A lone tryptophan, lying on a strand among valines, leucines and charged side chains, marks this site on the SRCR domain of human SCART1 (scavenger receptor cysteine-rich domain-containing protein). The binder is a nanobody, numbered sequentially along its chain. All structures and outcomes here are a model's predictions of binding, and none is measured.

Target: LRLREGQSRCDGRVEVSLDGVWGRVLDDAWDLRGAGVVCRQLGCRGAQQAYDAPAPSRGSVQVALSRVRCLGTETRLTQCNVSATLQEPAGTSRDAGVVCS

Starting nanobody: EVQLVESGGGLVQPGGSLRLSCAASGRTDNILAMAWFRQAPGQEREFVAGILSRSGLKLYADSVRGRFTNSRDNSKNTLYLQMNSLRAEDTAVYYCAAVLVIDFDDSSGPELEIYWGQGTLVTVSS

In silico complex, binder last:
Amino acid sequence: LRLREGQSRCDGRVEVSLDGVWGRVLDDAWDLRGAGVVCRQLGCRGAQQAYDAPAPSRGSVQVALSRVRCLGTETRLTQCNVSATLQEPAGTSRDAGVVCS
Amino acid sequence: EVQLVESGGGLVQPGGSLRLSCAASGRTDNILAMAWFRQAPGQEREFVAGILSRSGLKLYADSVRGRFTNSRDNSKNTLYLQMNSLRAEDTAVYYCAAVLVIDFDDSSGPELEIYWGQGTLVTVSS
């Protein structure tokens, strides 16, 4: 798990490691519960913000979590209710972002 | 270099079943995922189902969840797609795909390359 394009180690666009490849997290219904799991997993403090981040440069095939629903108590993001995909939908959605405290 | 050969397509009535196979050969050691895509006339190629190689995680498009089941025989590098309860909208050319990791770029992550089979036609018609 890592954050990209942020001002610090504890804010930015969420990426998750899937089989050794960095996957995106698509912003379908991204909320503070998911953001909180991310912040705790990284050793940052709690989540201050969950936001829509611009999608990175596109390829023809991308590994991504297409749906993430967290209770908020999980210790790792991949323990949430997740779905994955190899193809981003047409009209490119936005990615999940976090700001930790 | 990876070569993919699909088989099992054909004509079937609505409600019927087919099983597709895809045999991978060549340099298969860097495959991240094997997957099925399909393309109906006048449509863009769409993802159907896939399997990540290391974890075995199975992925399905919402349109086929519950009706299609993919599986992989790791010893033979063969991907299967069991299609049940077929509908007219499932008519398409089905392609096997292998997704490989080419190289790593720390700033943008690994680049992925996809190899395609020649496709196998599935027609669902009464």

At the start, the binder's CDR2 meets target D19, its framework lies against target L86 and Q87, and its CDR3 reaches target V21, V61 and V63. Each trial mutates the reference, meaning the best binder so far.

What do S108E and G109F do in CDR3, where neither original residue keeps a steady contact with the target?

Result: The modelled interaction gets stronger, and the pair enters the reference. F109 settles against target E15, W22, G23, R24, P56 and Q62, while E108 only grazes target W22. An aromatic ring covering unused surface is the likely gain, although the mutations are not tested separately.

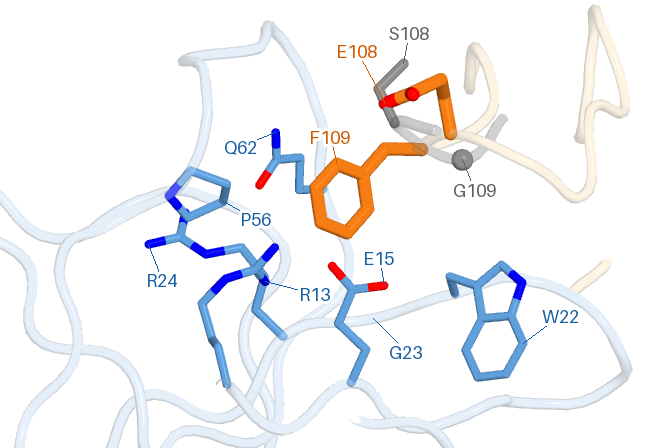
G109F and S108E near target E15, W22 and P56, with old side chains gray, new ones orange and target residues blue. These views use one predicted model apiece and draw its polar contacts as dashes; the description keeps to bonds found in a majority of the models.

Binder D106 has backbone hydrogen bonds with target R2 and W22, and binder I114 rests on target L86. What follows from D106E with I114D?

Result: The pair is predicted to be tolerated, and the reference stays. The pose shifts, E106 has no lasting contact, and D114 lies against target S60 and V61. A new salt bridge from binder R45 to target E88 may offset the losses.

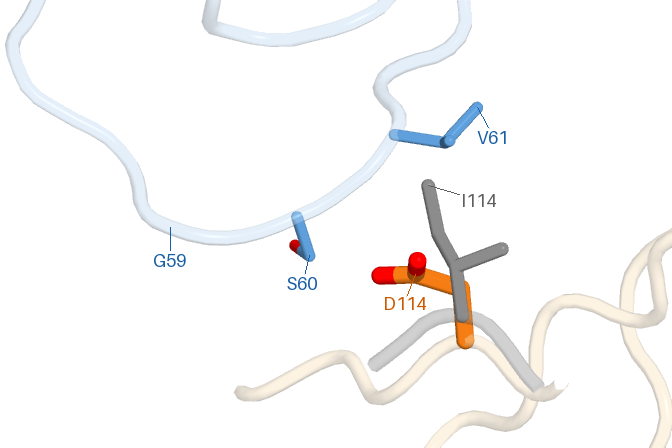
I114D near target S60 and V61, with the old binder laid onto the new pose.

How does the design fare with L57H and F104E, replacing residues that touch target T78 and G20, respectively?

Result: It underperforms in silico. H57 hardly reaches target T78, E104 makes no steady contact, and binder D106 loses its backbone hydrogen bonds. Both spots may prefer a less polar side chain.

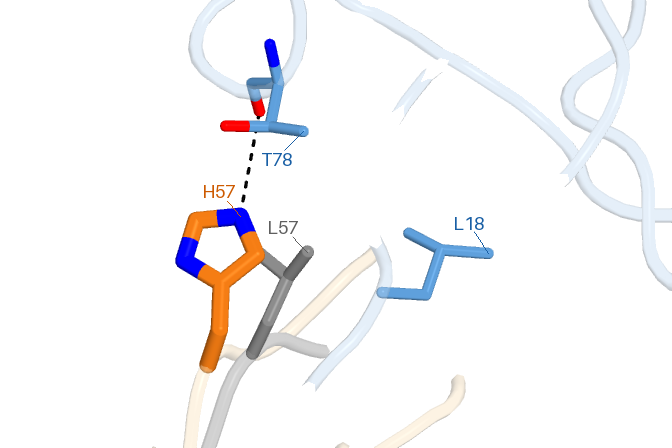
L57H beside target L18 and T78.

What about F104Y and I114L, at the residues lying on target G20 and L86?

Result: The modelled interaction is essentially unchanged, so neither is kept. Y104 moves to target V21 and L114 to target V61, apparently trading old contacts for others of similar worth.

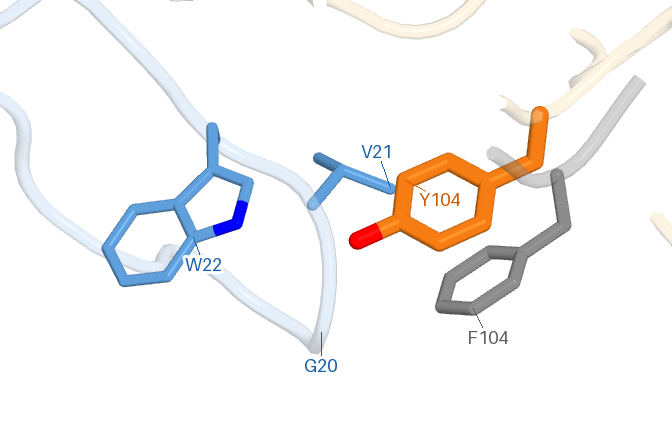
F104Y beside target G20, V21 and W22.

And if F104Y is paired with I114Y, starting from those same contacts with target G20 and L86?

Result: This design outperforms the reference in silico by a wide margin and replaces it. Y104 touches target V21 and hydrogen-bonds to the backbone of target W22. Y114 hydrogen-bonds to target Q62 and the backbone of target L86. Only position 114 differs from the preceding trial, so its tyrosine makes the difference, probably by offering a long reach and a hydroxyl that leucine lacks.

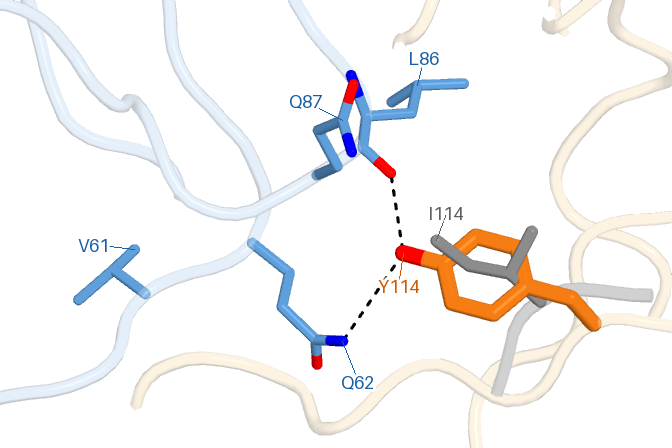
I114Y among target V61, Q62, L86 and Q87.

Binder L57 touches target T78, while binder L112 lies against target Q62, V63 and L86, with a backbone hydrogen bond to that glutamine. What happens with L57H and L112T?

Result: The pair is predicted to be severely damaging. The model finds no reliable binding arrangement, so contacts cannot explain the loss.

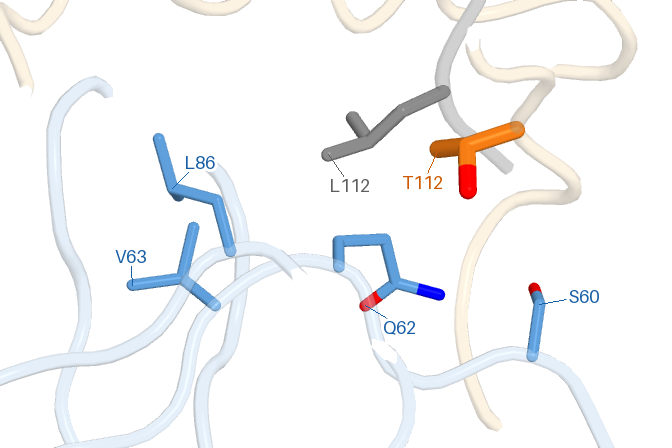
L112T with target Q62, V63 and L86.

How do L59S and L112F compare, when binder L59 covers target A84 and L86 and binder L112 meets target Q62, V63 and L86?

Result: The modelled interaction gets much weaker. S59 hydrogen-bonds to the backbone of target A84, and F112 still touches target Q62 and V63, but both let go of target L86. Binder F37 and R45 also lose target Q87. The leucines may help seat the framework on this stretch.

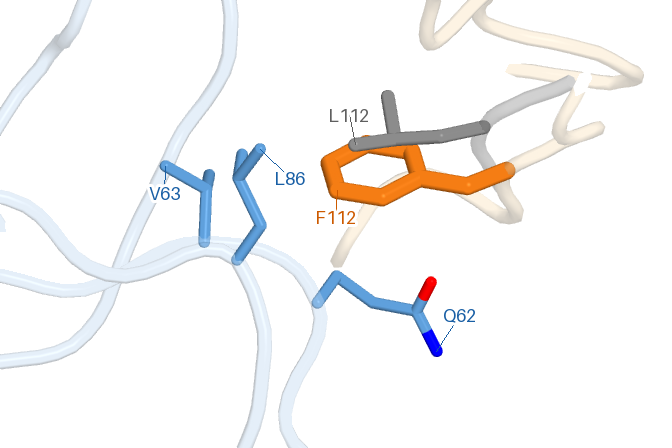
L112F beside target Q62, V63 and L86.

What comes of L57M and S107D, where the leucine rests on target T78 and the serine only brushes target R2 and R4?

Result: The pair is predicted to be advantageous and is carried forward. M57 keeps the contact with target T78, and D107 gains a backbone hydrogen bond with target R2, though binder L112 slips off target V63 and L86. Extra negative charge plausibly suits this arginine-rich edge, but either mutation could be responsible.

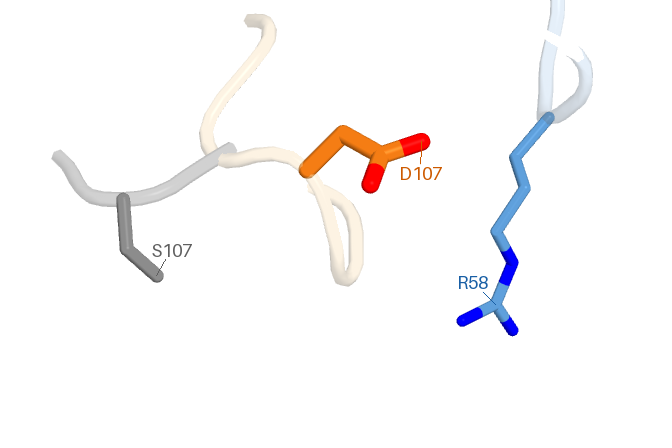
S107D near target R58, with the old binder laid onto the new pose.

Binder S55 hydrogen-bonds to target D19, and binder F109 covers target E15, W22, G23, P56 and V61. What is the effect of S55T with F109R?

Result: The design falls far behind in silico. T55 preserves the bonds to target D19. R109 forms a salt bridge with target E15, but leaves target W22 and sits close to target R2 and R13. Lost ring packing and like-charge repulsion probably outweigh the new ion pair.

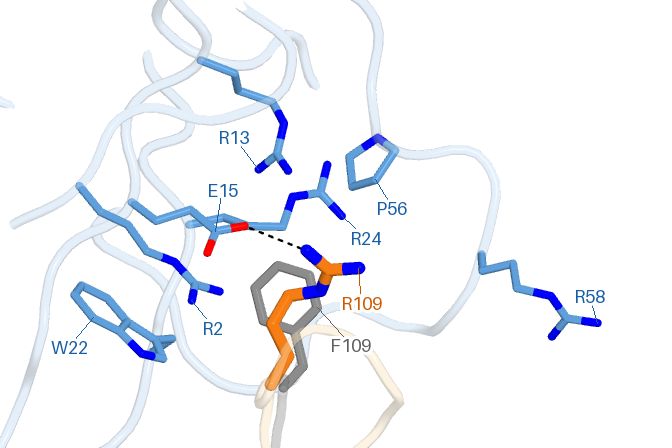
F109R among target R2, R13, E15, W22 and P56.

What do E108S and L112K do, given that E108 now forms a salt bridge with target R2 and L112 lies against target Q62?

Result: The modelled interaction weakens sharply. S108 gives up the salt bridge and merely skims target R58, while K112 stays on target Q62 and hydrogen-bonds to its backbone. Removing an acid and adding a base may both be unwelcome on a face with several arginines.

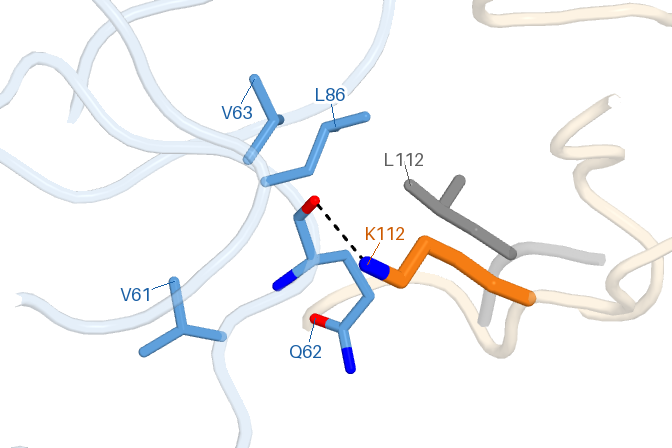
L112K beside target V61, Q62, V63 and L86.

Binder L52 sits on target L18 and D19, and binder Y104 on target V21. How do L52Y and Y104E fare?

Result: They are predicted to be very damaging. Y52 keeps the leucine's contacts and adds target L86, but binder Y60 loses its backbone pairing with target A84. E104 again finds no stable partner. A carboxylate seems ill suited to the valine patch, and the bulkier residue 52 may disturb its neighbours.

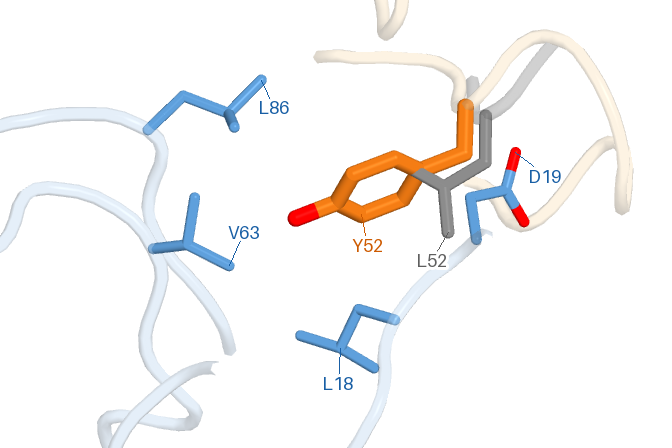
L52Y among target L18, D19 and L86.

What follows from E108V and P110F, which replace the salt-bridge partner of target R2 and a proline resting on target V21?

Result: The design underperforms heavily in silico, and its pose shifts. V108 scarcely meets target G59. F110 reaches target V21 and W22, but binder F109 loses target E15 and W22, and binder Y104 loses target V21. The new ring may compete with those already in place, on top of the missing salt bridge.

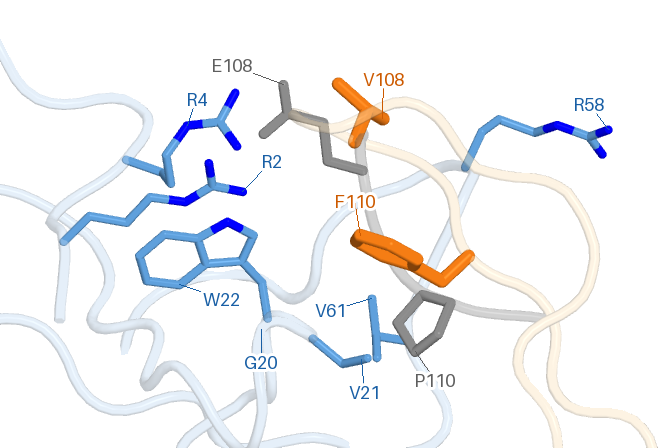
P110F and E108V near target R2, V21 and W22.

Binder R54 lies along target D19 and hydrogen-bonds to it, while binder E108 pairs with target R2. What about R54N with E108Y?

Result: The modelled interaction becomes far weaker. N54 retains only a backbone hydrogen bond with target D19, and Y108 leans on target R58 without replacing the salt bridge. Either loss could matter, though every trial that removes E108 fares poorly.

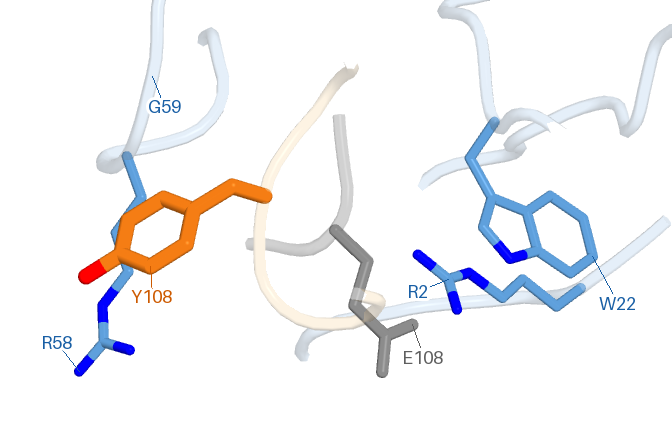
E108Y near target R2, W22 and R58.

How does the binder respond to L59N and D105N, where L59 covers target A84 and L86 and D105 is in faint contact with target R58?

Result: A large loss in binding is predicted. N59 lies along target S83, A84 and T85 and hydrogen-bonds to the last two, while N105 has no steady contact. Binder F47 loses target A84 and T85, suggesting that polar bonds are a poor substitute for leucine packing here. The lost negative charge may also count.

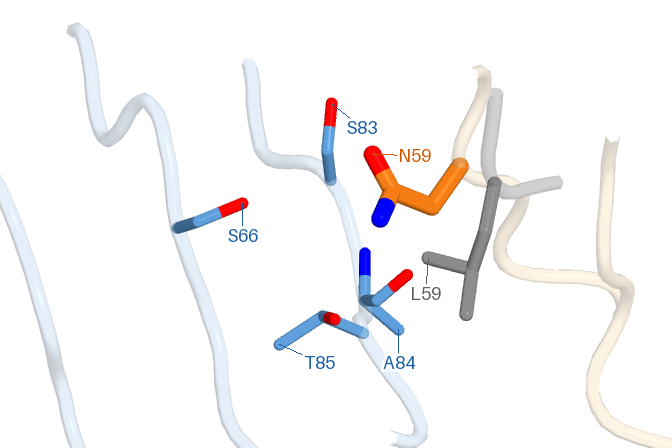
L59N beside target S83, A84 and T85, with the old binder laid onto the new pose.

What happens with L52I and L59G, changing the leucine on target L18 and D19 and the one on target A84 and L86?

Result: The pair underperforms by a wide margin in silico. I52 trades target L18 for target A84, and G59 only grazes the strand beside it. Binder F47 and Y60 both lose target A84. Removing the side chain at 59 likely leaves a gap that loosens this region.

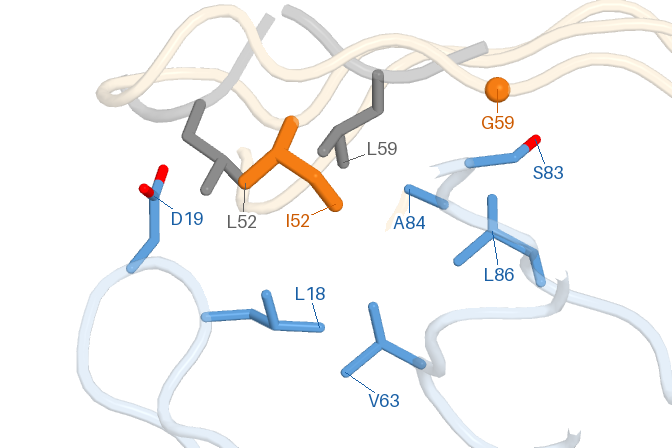
L52I and L59G near target L18, D19, A84 and L86.

Binder F109 spans the patch around target W22, and binder P110 touches target V21. What do F109L and P110A change?

Result: The modelled interaction gets weaker. L109 covers much of the same patch, and A110 keeps target V21 while adding a backbone hydrogen bond with target W22. However, binder D107 and E108 lose their bonds to target R2. The ring and the rigid proline may help hold the loop in position.

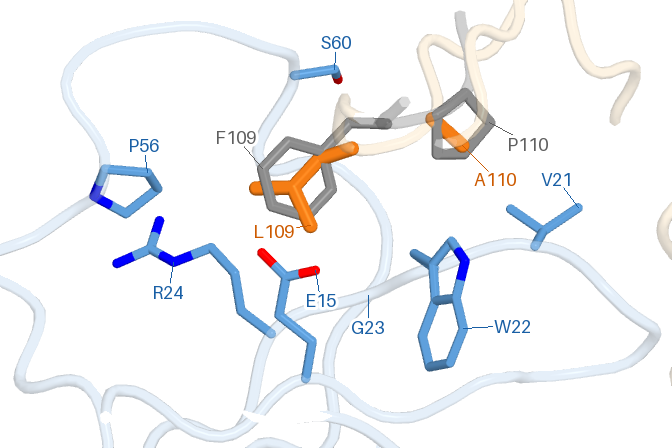
F109L and P110A near target E15, V21, W22 and P56.

What if F109L, again at the target W22 patch, comes with V99I, at a residue that just reaches target L86?

Result: This combination is predicted to be strongly damaging. I99 now rests on target L86, but L109 misses target E15 and P56, and the salt bridge from binder E108 to target R2 disappears again. Leucine seems an incomplete stand-in for the ring, although the contacts do not establish how much V99I contributes.

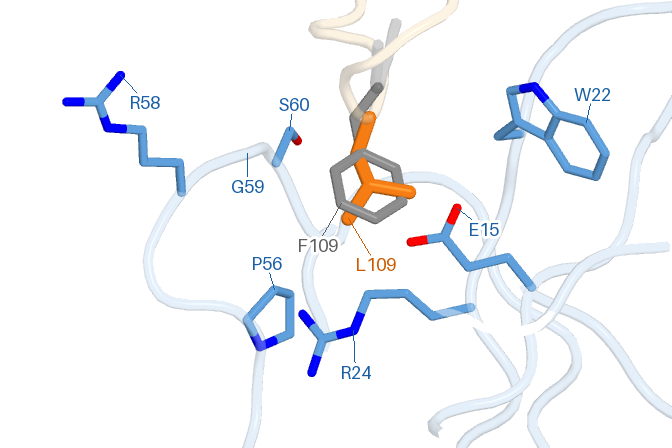
F109L among target E15, W22, R24, P56 and S60.

Binder L112 lies against target Q62, and binder Y114 hydrogen-bonds to target Q62 and the backbone of target L86. How do L112S and Y114V fare?

Result: The modelled interaction gets much weaker, and the pose shifts. S112 barely reaches target S60, V114 touches target V61, and binder F37 and R45 lose target Q87. The shorter side chains probably cannot bridge the two target loops.

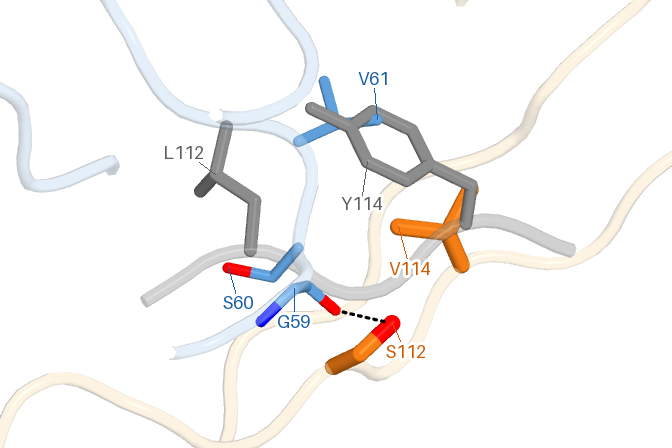
L112S and Y114V near target S60 and V61, with the old binder laid onto the new pose.

The best design overall carries L57M, F104Y, S107D, S108E, G109F and I114Y. It far outperforms the start in silico, and its interface is predicted with confidence.

Final nanobody: EVQLVESGGGLVQPGGSLRLSCAASGRTDNILAMAWFRQAPGQEREFVAGILSRSGMKLYADSVRGRFTNSRDNSKNTLYLQMNSLRAEDTAVYYCAAVLVIDYDDDEFPELEYYWGQGTLVTVSS

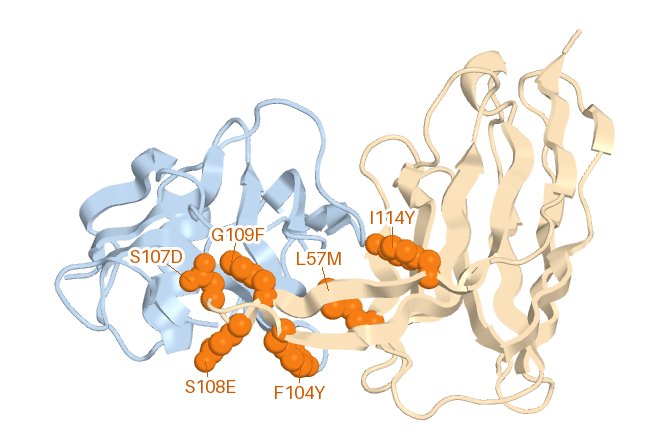
The final complex, with the target pale blue, the binder pale orange and side chains that differ from the start as orange spheres.

What does this target want from a binder? The predictions favor phenylalanine at binder position 109 over target W22, with an aromatic residue at 104 and proline at 110 against target V21. They favor acids along binder positions 106 to 108, facing target R2 and R58. The best-isolated preference is for tyrosine at 114, linking target Q62 to the backbone of target L86, with leucine beside it at 112.

Elsewhere, the favored design keeps binder S53, R54 and S55 bonded to target D19, leucines at 52 and 59, and methionine at 57 on target T78. Its framework, left unmutated, holds target A84 to Q87 through F37, R45, F47 and Y60, and target R67 and N81 to S83 through D62 and R65.

Because the mutations come in pairs, most single-position preferences remain inferences. With that caution, the predictions disfavor positive charge at binder positions 109 and 112, an acid at 104, loss of the acid at 108, a second ring at 110, and small or polar replacements for the leucines at 59 and 112.